# Substitutions in a minibinder against a Sphingomonas PqqD family protein

The binder covered a run of strands and loops on a PqqD family protein from an unclassified Sphingomonas, along with the helices beside them. This surface offered exposed backbone, hydrophobic patches and charges of both signs.

Target sequence: MTITDDMMISQTGNALSTEIDGEAVLIGLETGRYFGLDSIGTEIWRRIEQPCRLDRLCTDLAEAFEGDPAMITAETRAFLALLVERDLARAA

Starting design, 88 residues: KMSIKDIIAYIIRKVFSRLYFFLLKSKLGKSDGIGMYEYDLFDDENYEEDLQEVIEELEELIEEEKDEDKKKELKDVLKKLKKLLKNQ

In silico complex, binder last:
């Protein structure tokens, strides 16, 4: 699925989650797959607890983290696509 | 008094704690960047026993819970956990 800048990204609610030492752990309730997120992935996960525009999310992350904004945006998009593929997030 | 979020964290940590060593080993060597480590719960040695224990504890919490809204939320979590156990 291709996500676009104007789409709203949010958690699906199809996982139970908690944070261990600041990193999210997710259990997919429908699939029995579970996931550990690194610190940056955890921050993205927190920010999509409520619907958020993709372009705004990428801009905010590029401002919050040091690094090449284009790289941050590209990595964020790839990560969100993976979350959508795994039914952990939705893009609308 | 435990919130719904606290109860969910407990459930995950209880199941996760018995699989902890596998997750620690898989986190070694990651560099900077956005990453997600993915595992299949059904490949883990004792997932059914851990999940059954959590279900029994949740049933007790639901029986003792007086807040009907919280009770409804806990029942929804319980239904999902039972479905996960039954389907695998």

All structures and outcomes here were computed, and none came from an assay. Each variant was built on and compared with the template, the best design up to that point.

## E38R

Glu38, on the binder's strand, lay against the target's Phe35 and formed salt bridges with its Arg33 and Arg86. Predicted binding after E38R was worse than the template's. The complex could not be modelled reliably, probably because a positive charge now faced the arginines.

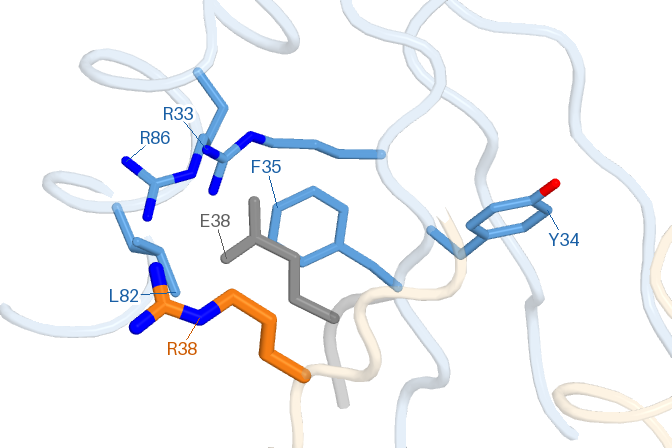
E38R near the target's Arg33, Phe35 and Arg86, with the old side chain gray, the new one orange and target residues blue. The close-ups each come from a single predicted structure, whose polar contacts are dashed; the text goes by what most predictions agree on, which may be fewer bonds.

## E38Q

E38Q gave the same arginine-bridging position a neutral amide of similar size. Modelled with the target, this variant seemed a weaker binder. Its placement was uncertain, suggesting that shape and hydrogen bonding could not replace the charge.

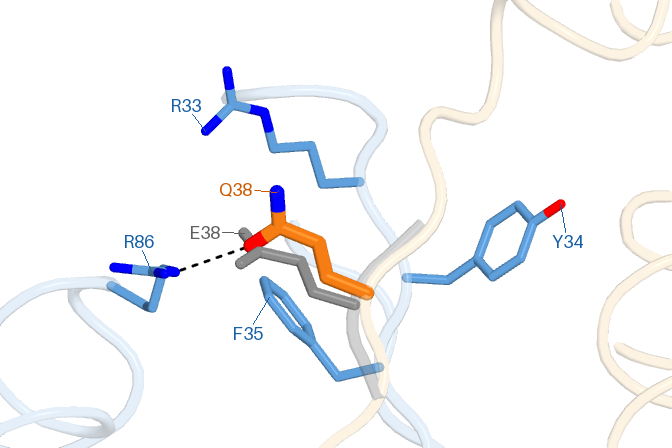
E38Q beside the target's Arg33, Phe35 and Arg86.

## I8V

Ile8, in the binder's first helix, touched the target's Leu16. With I8V, the template was predicted to be roughly matched. Valine still reached Leu16, so the extra carbon appeared dispensable.

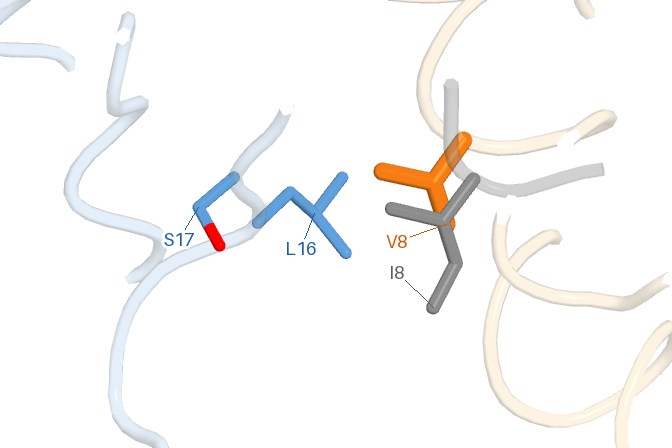
I8V with the target's Leu16 and Ser17.

## L23M

Leu23, further along that binder helix, only grazed the target's Tyr34. With L23M, computed binding stayed about level. Methionine reached the target's Val25 and Gly36, but these contacts brought no evident benefit, and the substitution was not kept.

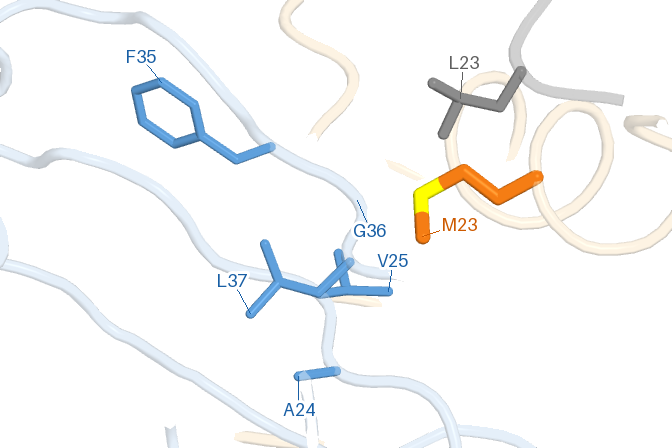
L23M near the target's Val25 and Gly36, with the old binder laid onto the new pose.

## L41R

Leu41, in the loop after the binder's strand, made a backbone hydrogen bond with the target's Gly32 and rested against Gly32 and Tyr34. The model suggested that L41R left recognition largely unaffected. Arginine kept the packing but lost the hydrogen bond. Gains elsewhere, including a hydrogen bond from the binder's Asn87 to the backbone of the target's Leu29, may have offset the losses.

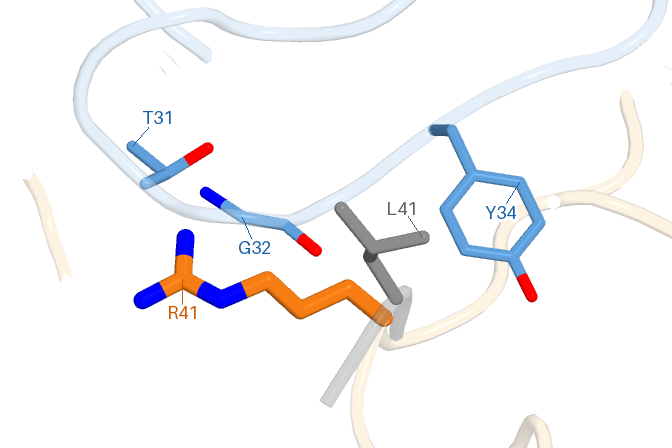
L41R beside the target's Gly32 and Tyr34.

## E38D

E38D shortened the binder side chain that bridged the target's Arg33 and Arg86 while keeping its charge. The prediction pointed to poorer binding. No dependable complex emerged, perhaps because aspartate could not reach far enough to engage both arginines.

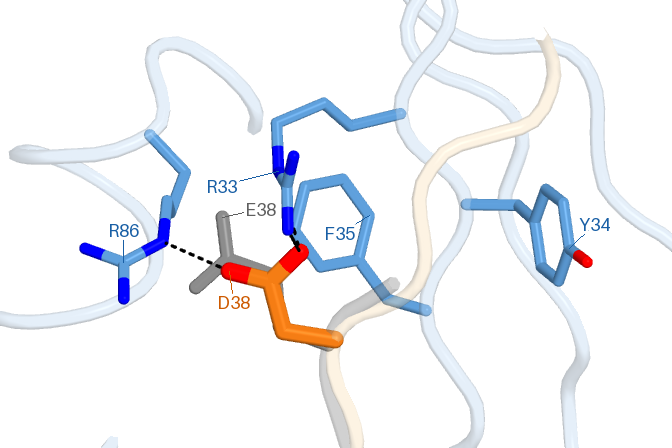
E38D with the target's Arg33, Phe35 and Arg86.

## I8T, Y37R and L81K

The binder's Ile8 touched the target's Leu16, its Tyr37 paired through the backbone with target Gly36, and its third-helix Leu81 brushed target Leu16 and Leu29. Expected binding after I8T, Y37R and L81K fell below the template's. The pose was unresolved. Making these positions more polar may have disturbed the interface or the fold, but no single substitution could be blamed.

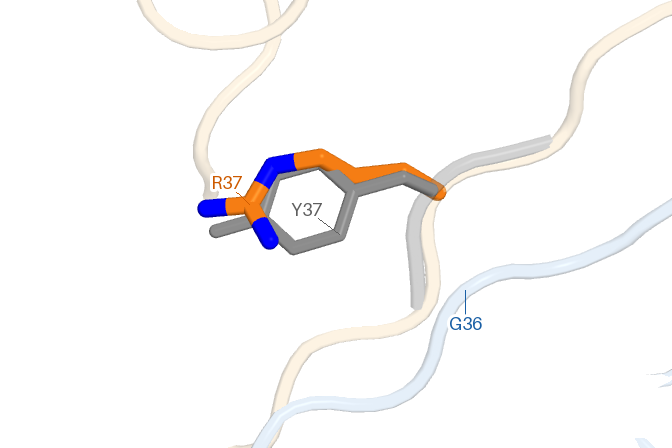
Y37R next to the target's Gly36.

## L19F

Leu19, in the binder's first helix, leaned on the target's Tyr34. In the modelled complex, the L19F variant seemed no different as a binder. The ring kept that contact, suggesting room for a larger hydrophobic group, though the binder's Ile8 lost touch with the target's Leu16.

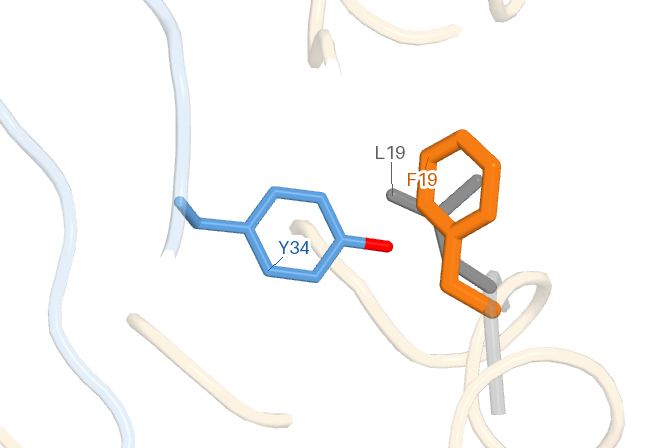
L19F against the target's Tyr34.

## F16M, G33A and K80I

The binder's first-helix Phe16 met the target's Val25, its loop Gly33 skimmed target Glu75, and its third-helix Lys80 lay along target Leu29. Set against F16M, G33A and K80I together, the template was predicted to remain the better binder. The variant had no trustworthy pose, and the contacts did not reveal which substitution mattered.

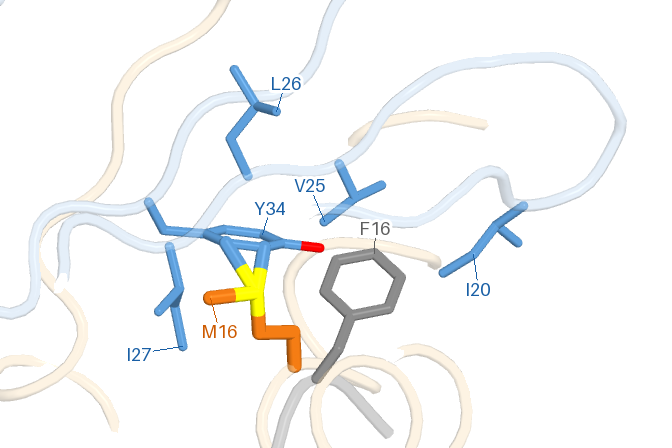
F16M among the target's Ile20, Val25, Ile27 and Tyr34.

## L19I, E38L and D40W

The binder's Leu19 touched the target's Tyr34, while its strand residues Glu38 and Asp40 both paired with target Arg33, and Glu38 also with Arg86. With L19I, E38L and D40W, predicted binding went down. The model could not settle on a complex. Removing both acids was a plausible cause, although the effects were not separated.

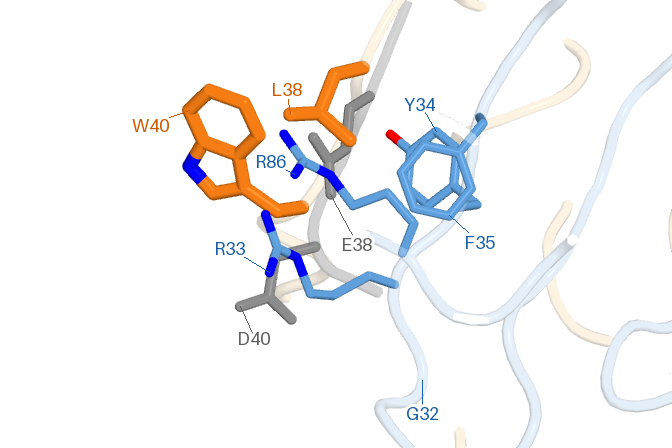
E38L and D40W around the target's Arg33, Phe35 and Arg86.

## E38R, K80A and L81F

The binder's Glu38 bridged the target's arginines, its Lys80 contacted target Leu29, and its Leu81 lightly touched target Leu16 and Leu29. The model suggested that E38R, K80A and L81F together hindered recognition. The pose was again doubtful, as with E38R alone, so the charge reversal may have been sufficient.

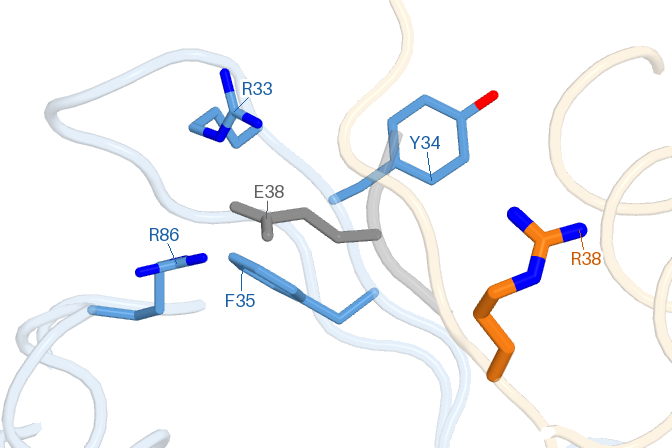
E38R near the target's Arg33 and Arg86, with the variant laid onto the earlier design's pose.

## L84W

Leu84, in the binder's third helix, made slight contact with the target's Leu29, Thr31 and Gly32. Calculation indicated poorer binding for L84W. No credible arrangement was found, possibly because tryptophan was too bulky to fit beside this target loop.

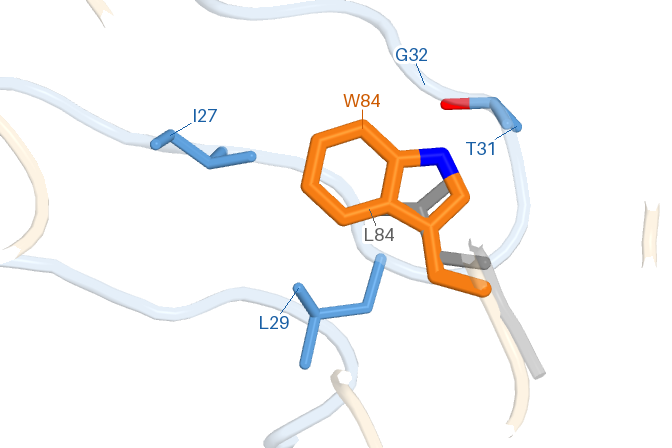
L84W by the target's Leu29, Thr31 and Gly32.

## E38I

E38I put a branched hydrophobic group where the binder's glutamate had met the target's Phe35, Arg33 and Arg86. Binding was predicted to be worse than the template's. The complex was poorly defined. As with the other replacements here, the likely deficit was an acid long enough to reach both arginines.

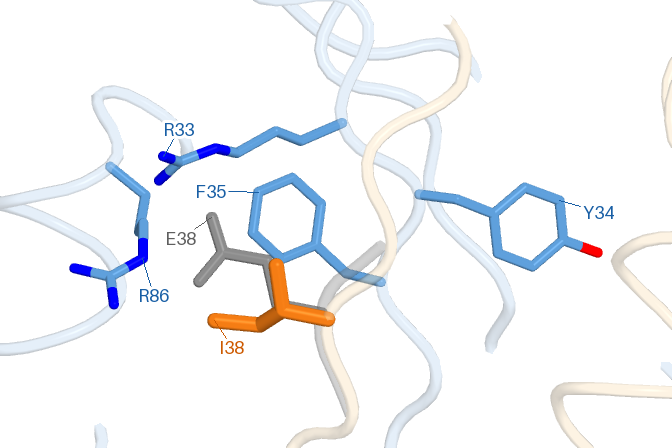
E38I facing the target's Arg33, Phe35 and Arg86.

## Y39G

Tyr39, on the binder's strand, lay against the target's Tyr34 and shared a backbone hydrogen bond with it. Modelled in complex, the Y39G variant seemed a stronger binder, and it became the template.

Glycine kept the hydrogen bond. The binder's first helix shifted its contacts: Lys5 hydrogen-bonded to the target's Ser17 and Thr18, and Ile8 reached Thr18, while Ile12 lost target residues Leu16 through Thr18. Removing the ring may have relieved crowding around the target's Tyr34.

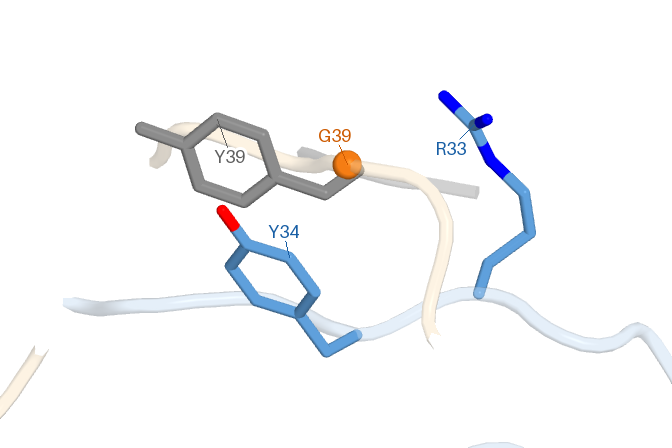
Y39G beside the target's Arg33 and Tyr34.

## F16L, S17Y and D76Y

In this template the binder's Phe16 touched the target's Leu29, while its helical Ser17 and Asp76 had no lasting target contact. With F16L, S17Y and D76Y, the template was predicted to be outperformed, and all three were carried forward.

The binder's Leu16 settled against the target's Ile27 and Tyr34. Its Ile12 regained target Leu16 through Thr18, while its Lys5 lost the hydrogen bonds. Leucine may have fitted the hydrophobic strand face better. Neither new tyrosine engaged the target steadily, but indirect effects remained possible, so the credit belonged to the set.

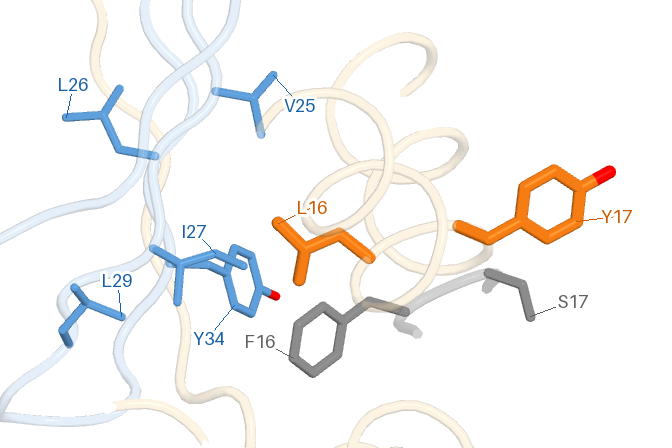
F16L and S17Y with the target's Ile27, Leu29 and Tyr34.

## L41I

The binder's Leu41 now contacted only the target's Gly32, through packing and a backbone hydrogen bond. With L41I, computed binding went up, and this variant became the template.

Isoleucine kept both interactions and also reached the target's Tyr34, while the binder's Glu38 and Asp40 drew against target Arg33. Branching near the backbone favors an extended chain, which may have steadied the end of the paired strand.

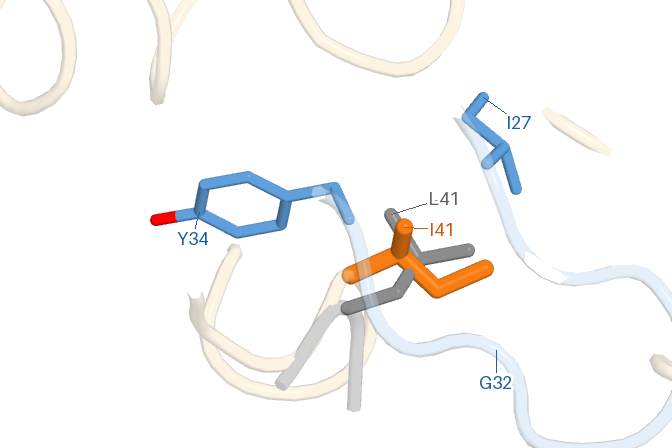
L41I near the target's Ile27, Gly32 and Tyr34.

## K27R, G35M and D40P

The binder's first-helix Lys27 formed a salt bridge with the target's Glu23, its loop Gly35 hydrogen-bonded to target Asp38, and its Asp40 paired with target Arg33. The model suggested that K27R, G35M and D40P together greatly hindered recognition.

Arginine kept the Glu23 bridge. Methionine reached the target's Ile40, Ile44, Glu75 and Phe79, but the binder's Ile34 lost its hold on that patch, so one contact apparently displaced another. Proline gave up the Arg33 bridge, another possible source of the decline.

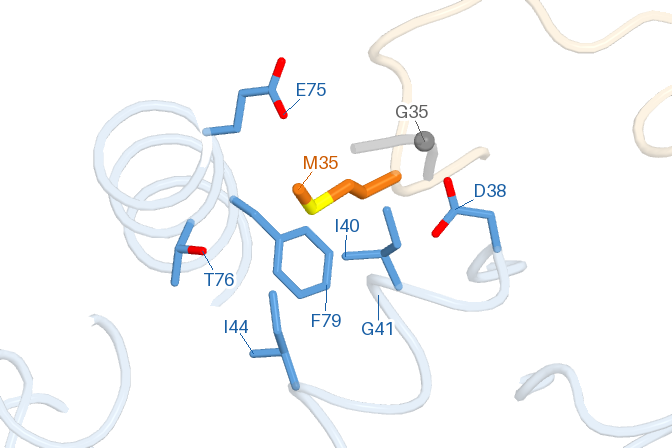
G35M among the target's Asp38, Ile40, Ile44, Glu75 and Phe79.

## L23A, Y37V and D40P

The binder's Leu23 and Tyr37 both rested on the target's Tyr34, and its Asp40 was paired with target Arg33. The prediction for L23A, Y37V and D40P was poorer binding. Alanine and proline scarcely met the target. Valine kept the backbone bond to target Gly36 but left Tyr34. Thinner cover on Tyr34 and the missing salt bridge could each have contributed.

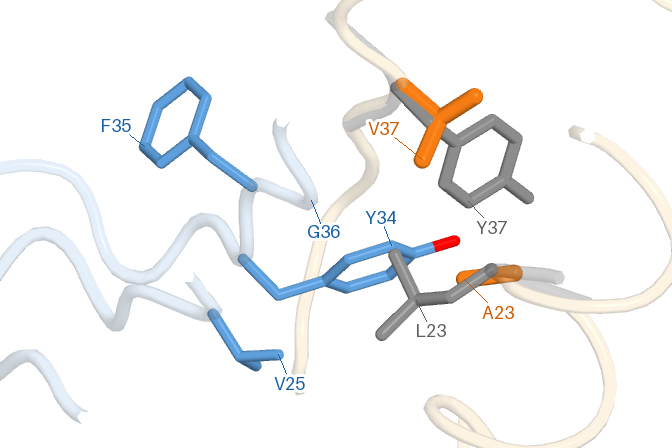
Y37V and L23A near the target's Val25, Tyr34 and Gly36.

## D40P

D40P alone replaced the binder's acid that lay against the target's Arg33 and formed a salt bridge with it. Predicted binding was far worse than the template's.

Proline only grazed the target's Gly32, Arg33 and Tyr34, and the binder's Glu38 and Phe42 lost packing against target Arg33 and Gly32, respectively. Both the lost charge and proline's poor fit in a strand were likely factors. This substitution could account for the decline in both combinations containing it, though the contacts did not explain why the one with L23A and Y37V suffered less.

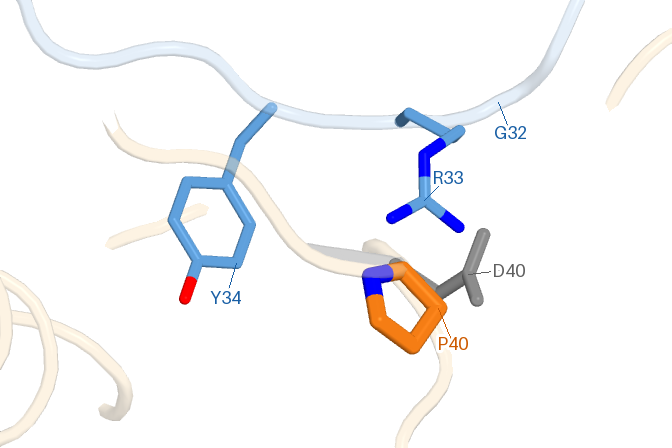
D40P beside the target's Gly32, Arg33 and Tyr34.

## The resulting design

The best design carried F16L, S17Y, Y39G, L41I and D76Y. It was predicted to bind far better than the starting design, with a confidently modelled interface.

Final sequence: KMSIKDIIAYIIRKVLYRLYFFLLKSKLGKSDGIGMYEGDIFDDENYEEDLQEVIEELEELIEEEKDEDKKKELKYVLKKLKKLLKNQ

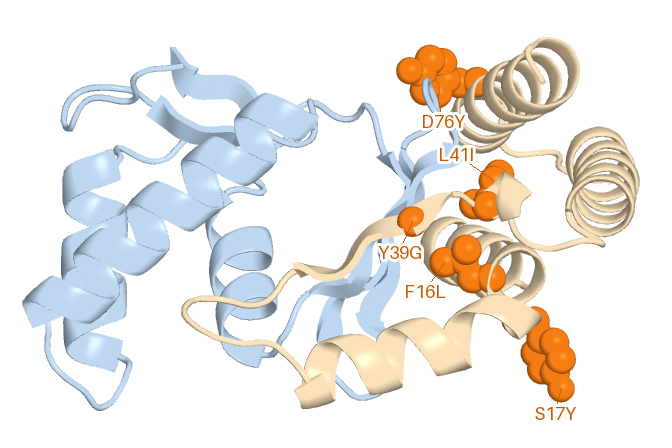
The whole final complex, with the target pale blue, the binder pale orange and side chains that differ from the start as orange spheres.

## What this target wants

The predictions favored a binder segment paired through its backbone with the target's Gly32, Tyr34, Gly36 and Asp38. Along it, they favored glutamate at binder position 38 to bridge the target's Arg33 and Arg86, and aspartate at 40 as a further partner for Arg33. Glycine was preferred to tyrosine at binder position 39, and isoleucine to leucine at 41.

Hydrophobic side chains flanked this pairing. The binder's Ile34 and Met36, neither of them varied, covered the patch around the target's Phe79. Binder positions 8, 12, 16, 19 and 23 covered the face formed by the target's Leu16, Val25, Ile27 and Tyr34, and conservative swaps at 8, 19 and 23 were tolerated. At the edges, the binder's Lys27 and Lys80 paired with the target's Glu23 and Glu30.

The predictions argued against shortening, neutralizing or reversing the acid at binder position 38, against proline at 40, and against tryptophan at 84.